# Mutating a minibinder against a nuclear transport factor 2 family protein

The target was a nuclear transport factor 2 family protein from Betaproteobacteria bacterium.

Target sequence: MPHSLADKQAINDLVSRYNMAMDHAQANDWADTFTGDGELNIDGKTIAKGRAALVAMVENAAKGTYRGRHWVCNALIDGEGDTARLRMYVLSFNIVEGITPRVMGEYDDKLVRVNSEWKFKQRNITFVAGKSGIVR

Starting binder sequence: KKITLKPAVSKDDGDSDYEAVKNFAYFLVFFFIYFLDDDDEEEVEKLLDELEEAIEDSEKNNDSNEKLLKKVIKLLKKFAKNNMGIDFDFKIV

This is the structural model for those sequences.
Amino acid sequence: MPHSLADKQAINDLVSRYNMAMDHAQANDWADTFTGDGELNIDGKTIAKGRAALVAMVENAAKGTYRGRHWVCNALIDGEGDTARLRMYVLSFNIVEGITPRVMGEYDDKLVRVNSEWKFKQRNITFVAGKSGIVR
Amino acid sequence: KKITLKPAVSKDDGDSDYEAVKNFAYFLVFFFIYFLDDDDEEEVEKLLDELEEAIEDSEKNNDSNEKLLKKVIKLLKKFAKNNMGIDFDFKIV
């Protein structure tokens, strides 16, 4: 079954909840955007898999010096039924002293609908320009 | 300066826990670059090389999760202290 307009709206809402939670260090709200076995991968390396690791990831990240906001666009949603592929661009900003573009990245995600809710099964991040991720 | 991190890993042995230690090692590289806002690409590449070597050696030697975690923590503490003067601490549950 093709994705409905409501599905596409829910996927966009999921993306907003993810970014808002990350940018405000809301670790449980952020982990809730993933399935229980969800994973975050950066430049081909898994940095967190499963709820405990996802929660810890945000709690640890909040102890860093980065203060910023993630701005996303160009949502391209493919697939049908209870699975989806989502591709997006992301631009992160450092907001410590004004507003400074920091990273251009690309998301390539696997989403699943579980109990009538869309969740990230896997988010794959490639850092394309600006501040490096895990680059080899 | 002192930063305390809380890994989501157990000292108990298990295949999923071993993968969690590897994932934490990669998170630490990302944390250093992105969340500590360090842009020394050459030093980060050296750290990543050392971490991957430690993981490979641990797999070859069938190290326990606790042993691998101790190797990872030691490497990061050394790197952070030598390059940034940061003393990392880790709270294991």
């Amino acid at each position: 079954m093709p994705h409905s307009l409501a599905d596409k709206q829910a996927i966009n809402d999921l993306v907003s909840r993810y970014n808002m939670a990350m940018d405000h260090a809301q670790a449980n709200d952020w982990a809730d955007t993933f399935t229980g076995d969800g994973e975050l991968n950066i430049d081909g390396k898994t940095i967190a898999k499963g709820r405990a690791a996802l929660v810890a990831m945000v709690e640890n990240a909040a102890k860093g010096t980065y203060r910023g906001r993630h701005w996303v666009c160009n949502a391209l949603i493919d697939g049908e039924g209870d699975t989806a592929r989502l591709r997006m661009y992301v631009l992160s900003f450092n907001i410590v002293e004004g507003i400074t573009p920091r990273v251009m990245g690309e998301y390539d995600d696997k989403l699943v609908r579980v109990n009538s809710e869309w969740k990230f099964k896997q988010r794959n991040i490639t850092f394309v320009a600006g501040k490096s991720g895990i680059v080899r | 300066k002192k930063i305390t991190l809380k890994p989501a890993v157990s000292k108990d042995d298990g295949d999923s826990d071993y993968e969690a230690v590897k994932n934490f090692a990669y998170f630490l590289v990302f944390f250093f670059i992105y969340f500590l806002d360090d842009d020394d690409e050459e030093e980060v590449e050296k750290l990543l090389d050392e971490l991957e070597e430690a993981i490979e050696d641990s797999e070859k030697n069938n190290d326990s999760n606790e042993k691998l975690l101790k190797k990872v923590i030691k490497l990061l503490k050394k790197f952070a202290k030598n390059n940034m003067g940061i003393d990392f601490d880790f709270k294991i549950v």

All structures and changes in binding described here were computed, and none was checked by experiment.

## Design 1: L5I

L5, on the binder's first strand, rested against the target's N60 and K63. Changing it to isoleucine was predicted to be very harmful, and the complex could no longer be modelled with confidence. Isoleucine is the same size as leucine but branches nearer the backbone, so it may have fitted this surface less well. The starting design remained the running best.

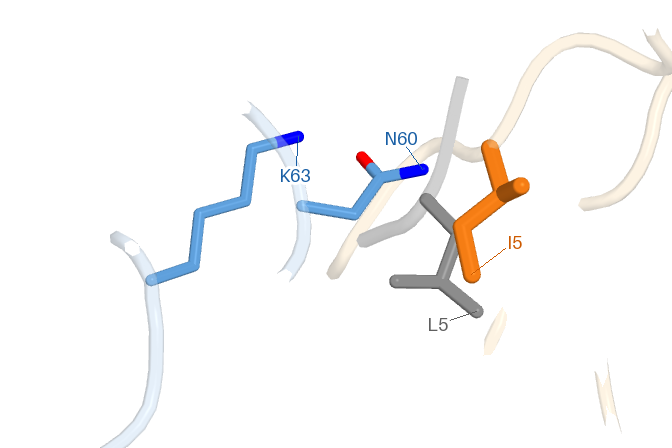
L5I beside the target's N60 and K63, with the old side chain gray, the new one orange and target residues blue. In every panel, a dashed line is a polar contact in that particular model; the description keeps to bonds found in a majority of the models.

## Design 2: E52Q

E52, in the binder's second helix, formed salt bridges with the target's K45 and R136 and also lay against R136. The glutamine version was expected to be a weaker binder and was dropped. Q52 only grazed K45, while the binder's N23 lost the target's I47 and its L48 lost R136. Glutamine keeps glutamate's shape without its charge, which suggests that this basic patch favored an acid.

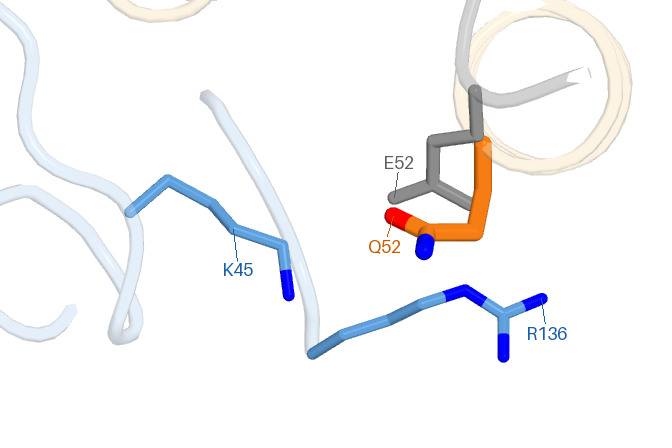
E52Q with the target's K45 and R136.

## Design 3: P7A

Binder P7, in the first strand, only brushed the target's N60. Alanine here was predicted to be very helpful, and this design became the running best.

A7 had no lasting contact with the target, although a salt bridge appeared elsewhere, between binder E45 and target R136. Proline restricts the backbone and lacks an amide hydrogen, so removing it may have let the strand settle better, including the neighboring residues that did touch the target.

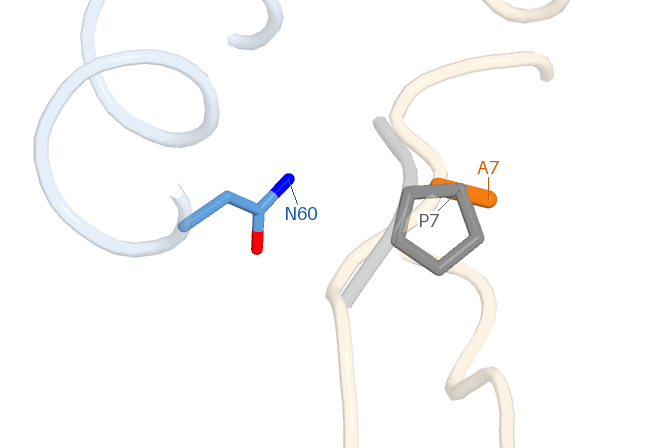
P7A near the target's N60.

## Design 4: V44I

V44, in the binder's second helix, had no sustained contact with the target. Isoleucine was predicted to be harmless but no improvement, so the P7A design stayed the running best. I44 did not engage the target either, which probably explains why an extra methyl group mattered so little. A hydrogen bond from the backbone of binder L36 to target T65 disappeared at no evident cost.

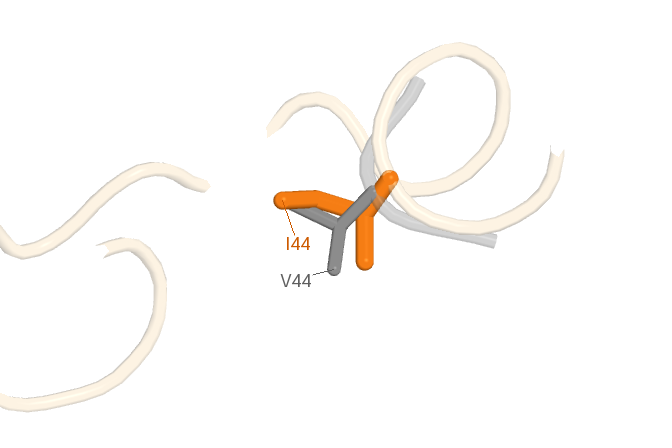
V44I, with no target residue near enough to be drawn.

## Design 5: L5I with A7 in place

L5I was next made on the P7A background, where binder L5 still leaned on the target's N60 and K63. The result was expected to be a weaker binder, and leucine stayed. This time the complex could be modelled: I5 kept N60 but lost K63, and the bond between binder L36 and target T65 also went. Leucine's longer reach probably let it cover both N60 and K63.

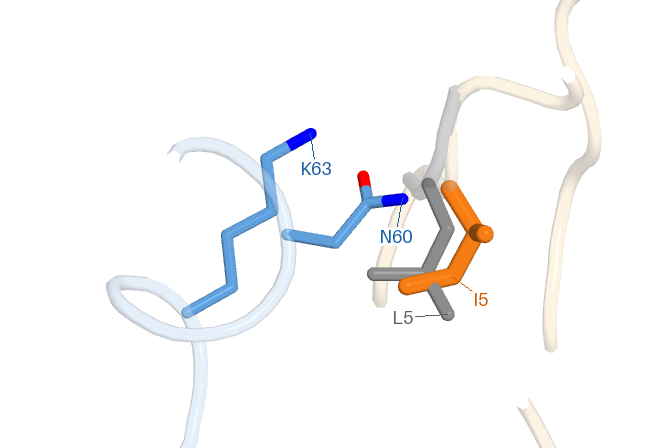
L5I on the P7A background, with the target's N60 and K63.

## Design 6: D12E, V44I and N82K

These mutations fell in a binder loop, the second helix and the third helix, respectively, and none of the original residues held on to the target. Together they were predicted to be harmless, with no gain, and were not kept. The new side chains also stayed off the interface, the likely reason for the tolerance. Binder Y34 lost its contact with target Y66, and binder L36 its bond to T65.

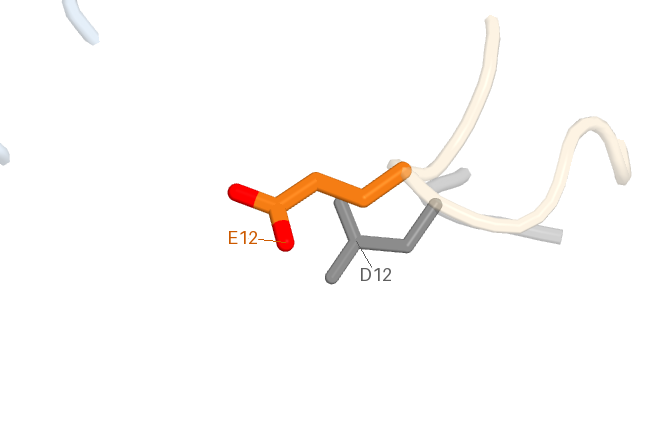
D12E, with no target residue close enough to show.

## Design 7: Y26F, F30I and F31V

Three aromatic residues of the binder's first helix changed at once. Y26 had lain against the target's K45 and I134, F30 against I42, I47, F127 and I134, and F31 against N60, A61 and G64.

This design was expected to be a much weaker binder and was discarded, with no reliable model of the complex. Replacing two phenyl rings with smaller, branched side chains plausibly left gaps in the interface, but their effects cannot be separated from each other or from the loss of Y26's hydroxyl.

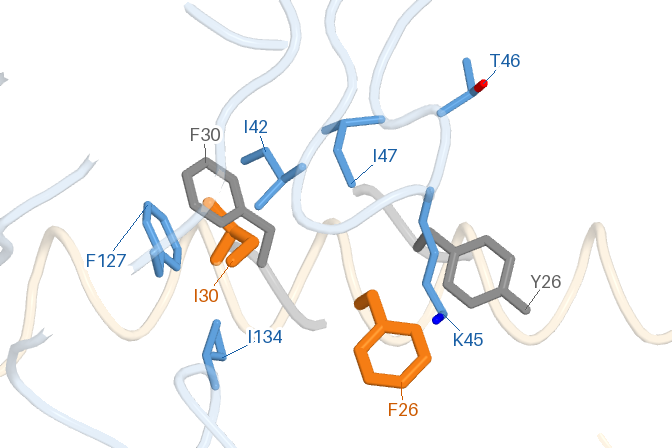
F30I and Y26F among the target's I42, K45, T46, I47, F127 and I134.

## Design 8: F31L, E41P and L48F

Binder F31 covered the target's N60, A61 and G64. In the binder's second helix, E41 hydrogen-bonded to target S132, and L48 touched I134 and R136. The combination was predicted to be severely harmful and was rejected.

No trustworthy binding arrangement emerged. Leucine may have covered less surface than the ring, proline may have disturbed the helix, and phenylalanine may have crowded the target; any of these could have contributed.

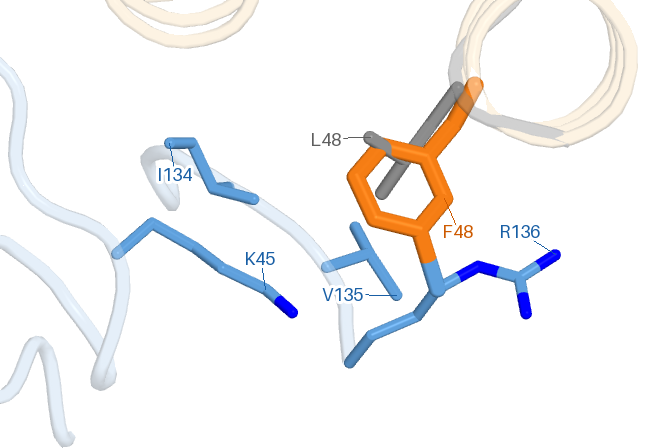
L48F beside the target's K45, I134, V135 and R136.

## Design 9: L5I, F35Y and E41D

Here the binder's L5 (touching target N60 and K63) and E41 (bonded to S132) changed along with F35. That first-helix residue sat against the target's M57, A61 and Y66 and shared backbone hydrogen bonds with T65 and Y66. A weaker binder was expected, so the running best held.

I5 again lost K63, and D41 let go of S132. Y35 kept the backbone bonds and added a hydrogen bond involving T65, but lost M57. Nearby, binder Y34 lost the target's H70 and V103, and binder I33 lost K131. The added hydroxyl may have shifted the helix end, but L5I was already unfavorable alone and could account for the decline.

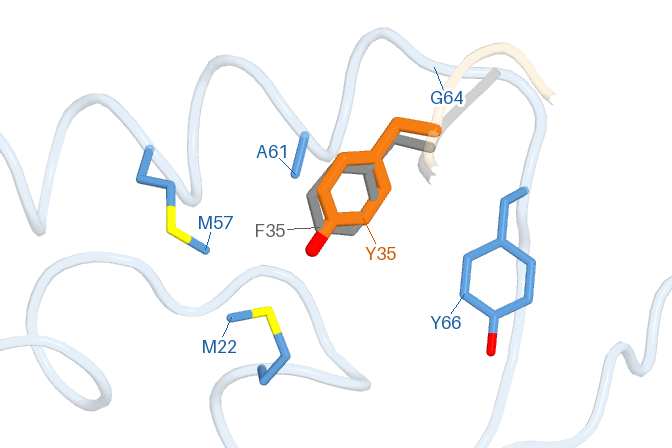
F35Y with the target's M22, M57, A61, G64 and Y66.

## Design 10: V29A, F30L and D49R

In the binder's first helix, V29 skimmed the target's I134 and F30 nestled among I42, I47, F127 and I134. D49, in the second helix, formed a salt bridge with target R136. Mutating all three was predicted to be highly harmful, and the design was set aside.

The binder could not be placed with confidence. Losing the ring from a hydrophobic patch and putting a positive charge opposite R136 were both plausible causes, though neither was tested alone.

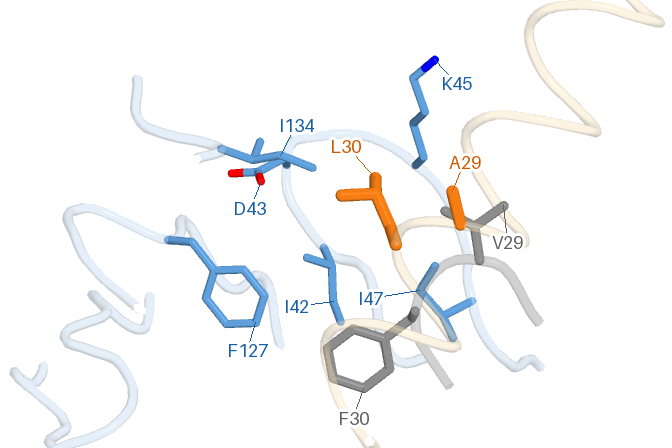
F30L and V29A near the target's I42, D43, K45, I47, F127 and I134.

## Design 11: D39E

D39, in the loop between the binder's first two helices, made a salt bridge with the target's K131. Lengthening it to glutamate was predicted to be harmful, so aspartate stayed. E39 made only glancing contact with K131, binder Y34 lost target Y66, and binder E45 lost its bridge to R136. Since the charge was unchanged, the position of the carboxylate probably mattered.

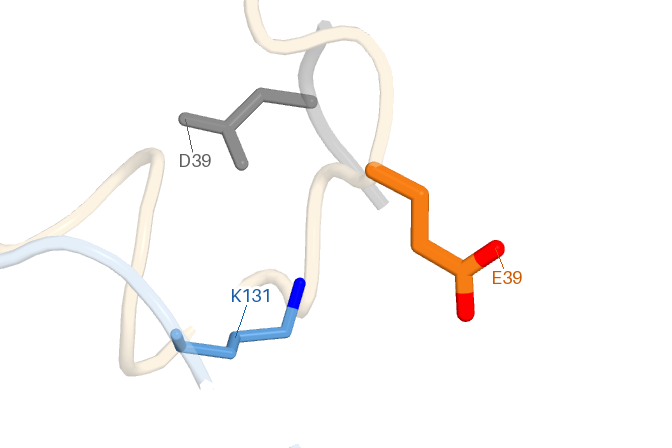
D39E next to the target's K131.

## Design 12: E52G

Glycine replaced binder E52, the salt-bridge partner of the target's K45 and R136. This design was expected to be a far weaker binder and was not carried forward.

G52 had no stable hold on the target. Binder I33 picked up target S132, but Y26 and F30 both lost I134, and F30 also lost I47. Like glutamine, glycine removed the charge. It also removed the side chain and tends to destabilize helices, which may explain the wider disruption.

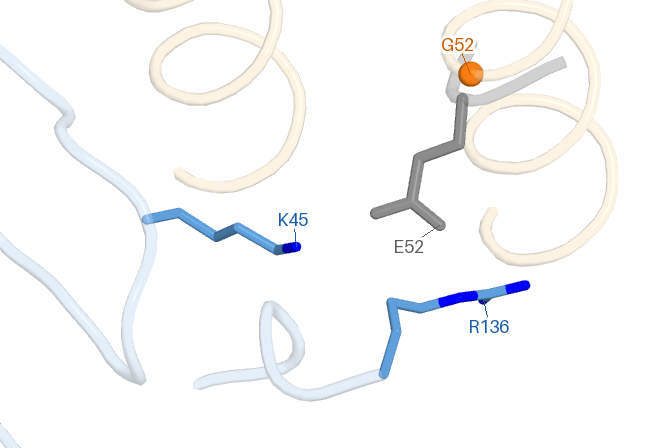
E52G with the target's K45 and R136.

## Design 13: A8P, E41D and L48D

On the binder's first strand, A8 touched the target's A52 and A53. Binder E41 bonded to target S132, and L48 lay against I134 and R136. The trio was predicted to be harmless overall, without displacing the running best.

P8 shifted onto the target's A53 and A56, D41 lost S132, and D48 traded its packing for a salt bridge with K45. Binder I33 moved from K131 to G133, and F35 gained M22, while Y26 lost I134 and Y34 lost Y66. Gains and losses may have balanced, with the new acid suiting the basic patch.

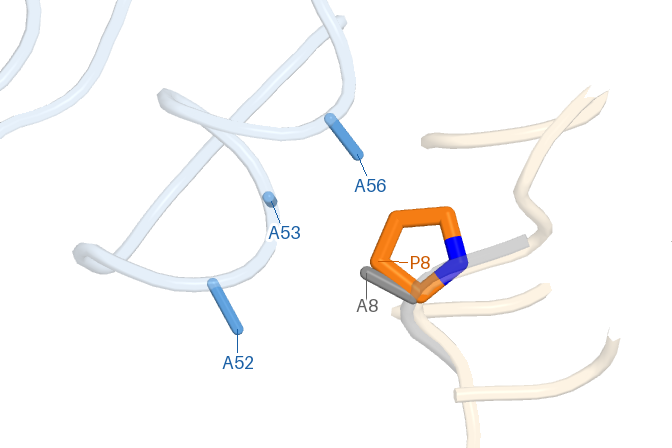
A8P beside the target's A52, A53 and A56.

## Design 14: N23L

N23, in the binder's first helix, fitted against the target's T46 and I47. Leucine was predicted to be very harmful and was not adopted. There was no dependable model to explain why. Asparagine's smaller, flat, polar end may have suited this spot on the target's strand better than a bulkier hydrocarbon.

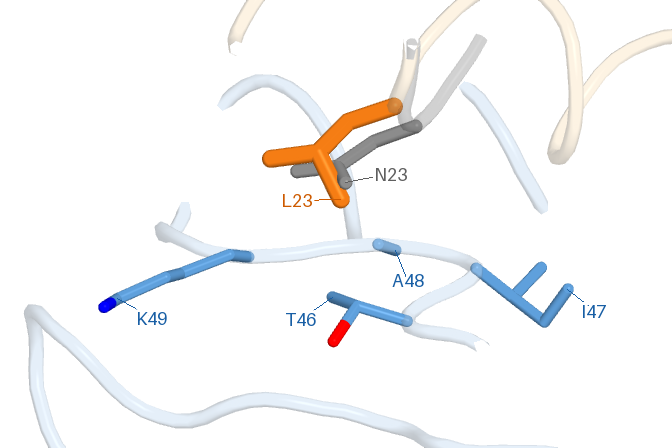
N23L with the target's T46, I47, A48 and K49.

## Design 15: D39Y

Binder D39, the loop residue paired with target K131, became tyrosine. The outcome was expected to be a much weaker binder, leaving the running best unchanged. Y39 lay against K131 but could not form a salt bridge. Binder I33 lost K131, and Y34 lost its packing against target R102. Together with D39E, this suggested that the loop favored a short acidic side chain.

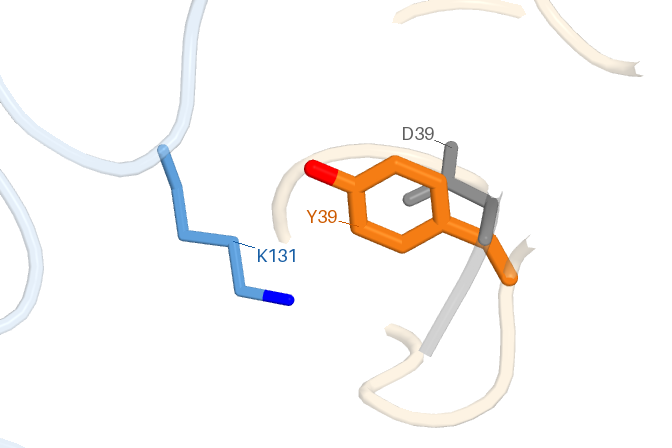
D39Y next to the target's K131.

## Design 16: S16P, L28M and E56D

The binder's S16 sat in a loop, L28 in the first helix and E56 in the second, and none was in regular contact with the target. Together these mutations were predicted to be helpful, and the design became the running best.

The new residues stayed off the target too. The binder even lost contacts, from Y26 to target I134, L36 to T65 and E45 to R136, so the contacts did not explain the gain. A stiffer loop or better internal packing is possible, but no single mutation can be credited.

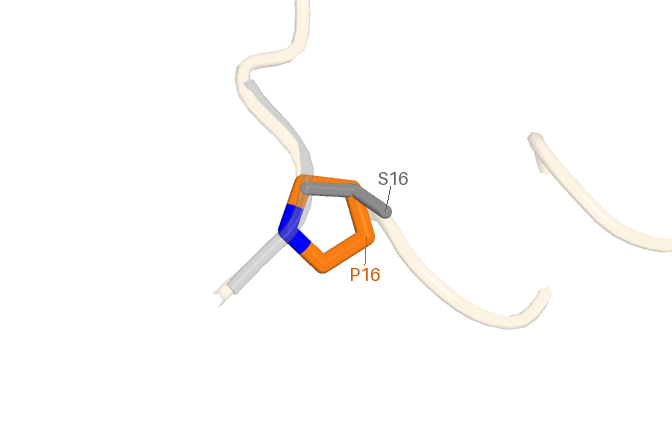
S16P, with no target residue within drawing range.

## The final design

The best design overall carried P7A, S16P, L28M and E56D, and was expected to be a much stronger binder than the start, with a confidently modelled interface.

Final binder sequence: KKITLKAAVSKDDGDPDYEAVKNFAYFMVFFFIYFLDDDDEEEVEKLLDELEEAIDDSEKNNDSNEKLLKKVIKLLKKFAKNNMGIDFDFKIV

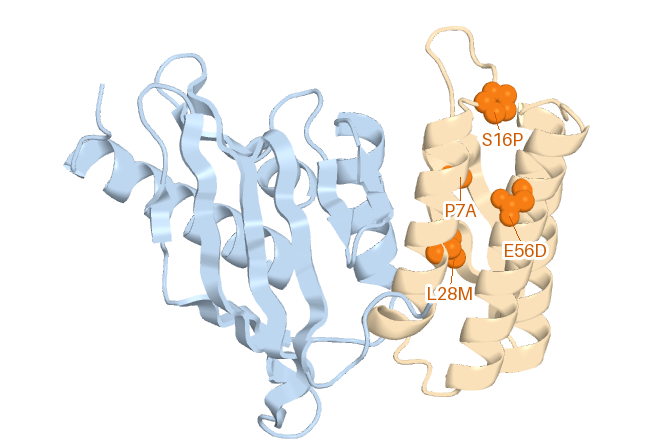
The final complex, with the target pale blue, the binder pale orange and side chains that differ from the start as orange spheres.

## What this target wants from a binder

The predictions favored an aromatic face on the binder's first helix. F27 and F30 covered hydrophobic target residues around I47, F31 lay over N60, A61 and G64, and F35 met A61 and Y66. Y34 combined packing with hydrogen bonds to the target's H70 and S92. F27 and Y34 were never mutated, and F30, F31 and F35 changed only in combinations, so the case for each ring is indirect.

Acids were favored opposite the target's basic residues. Binder E52 paired with K45, and D37 with R102 and K131. Aspartate at binder position 39 beat both alternatives, although its salt bridge was absent from the final model. Elsewhere on the binder, the predictions preferred leucine to isoleucine at 5, asparagine to leucine at 23, and alanine to proline at 7.

The predictions argued against shrinking the aromatic face, removing the charge at 52 or enlarging residue 39, and even conservative swaps at the interface could be costly. Both predicted gains came from positions with little or no target contact, which makes such positions worth exploring while the contact residues stay in place.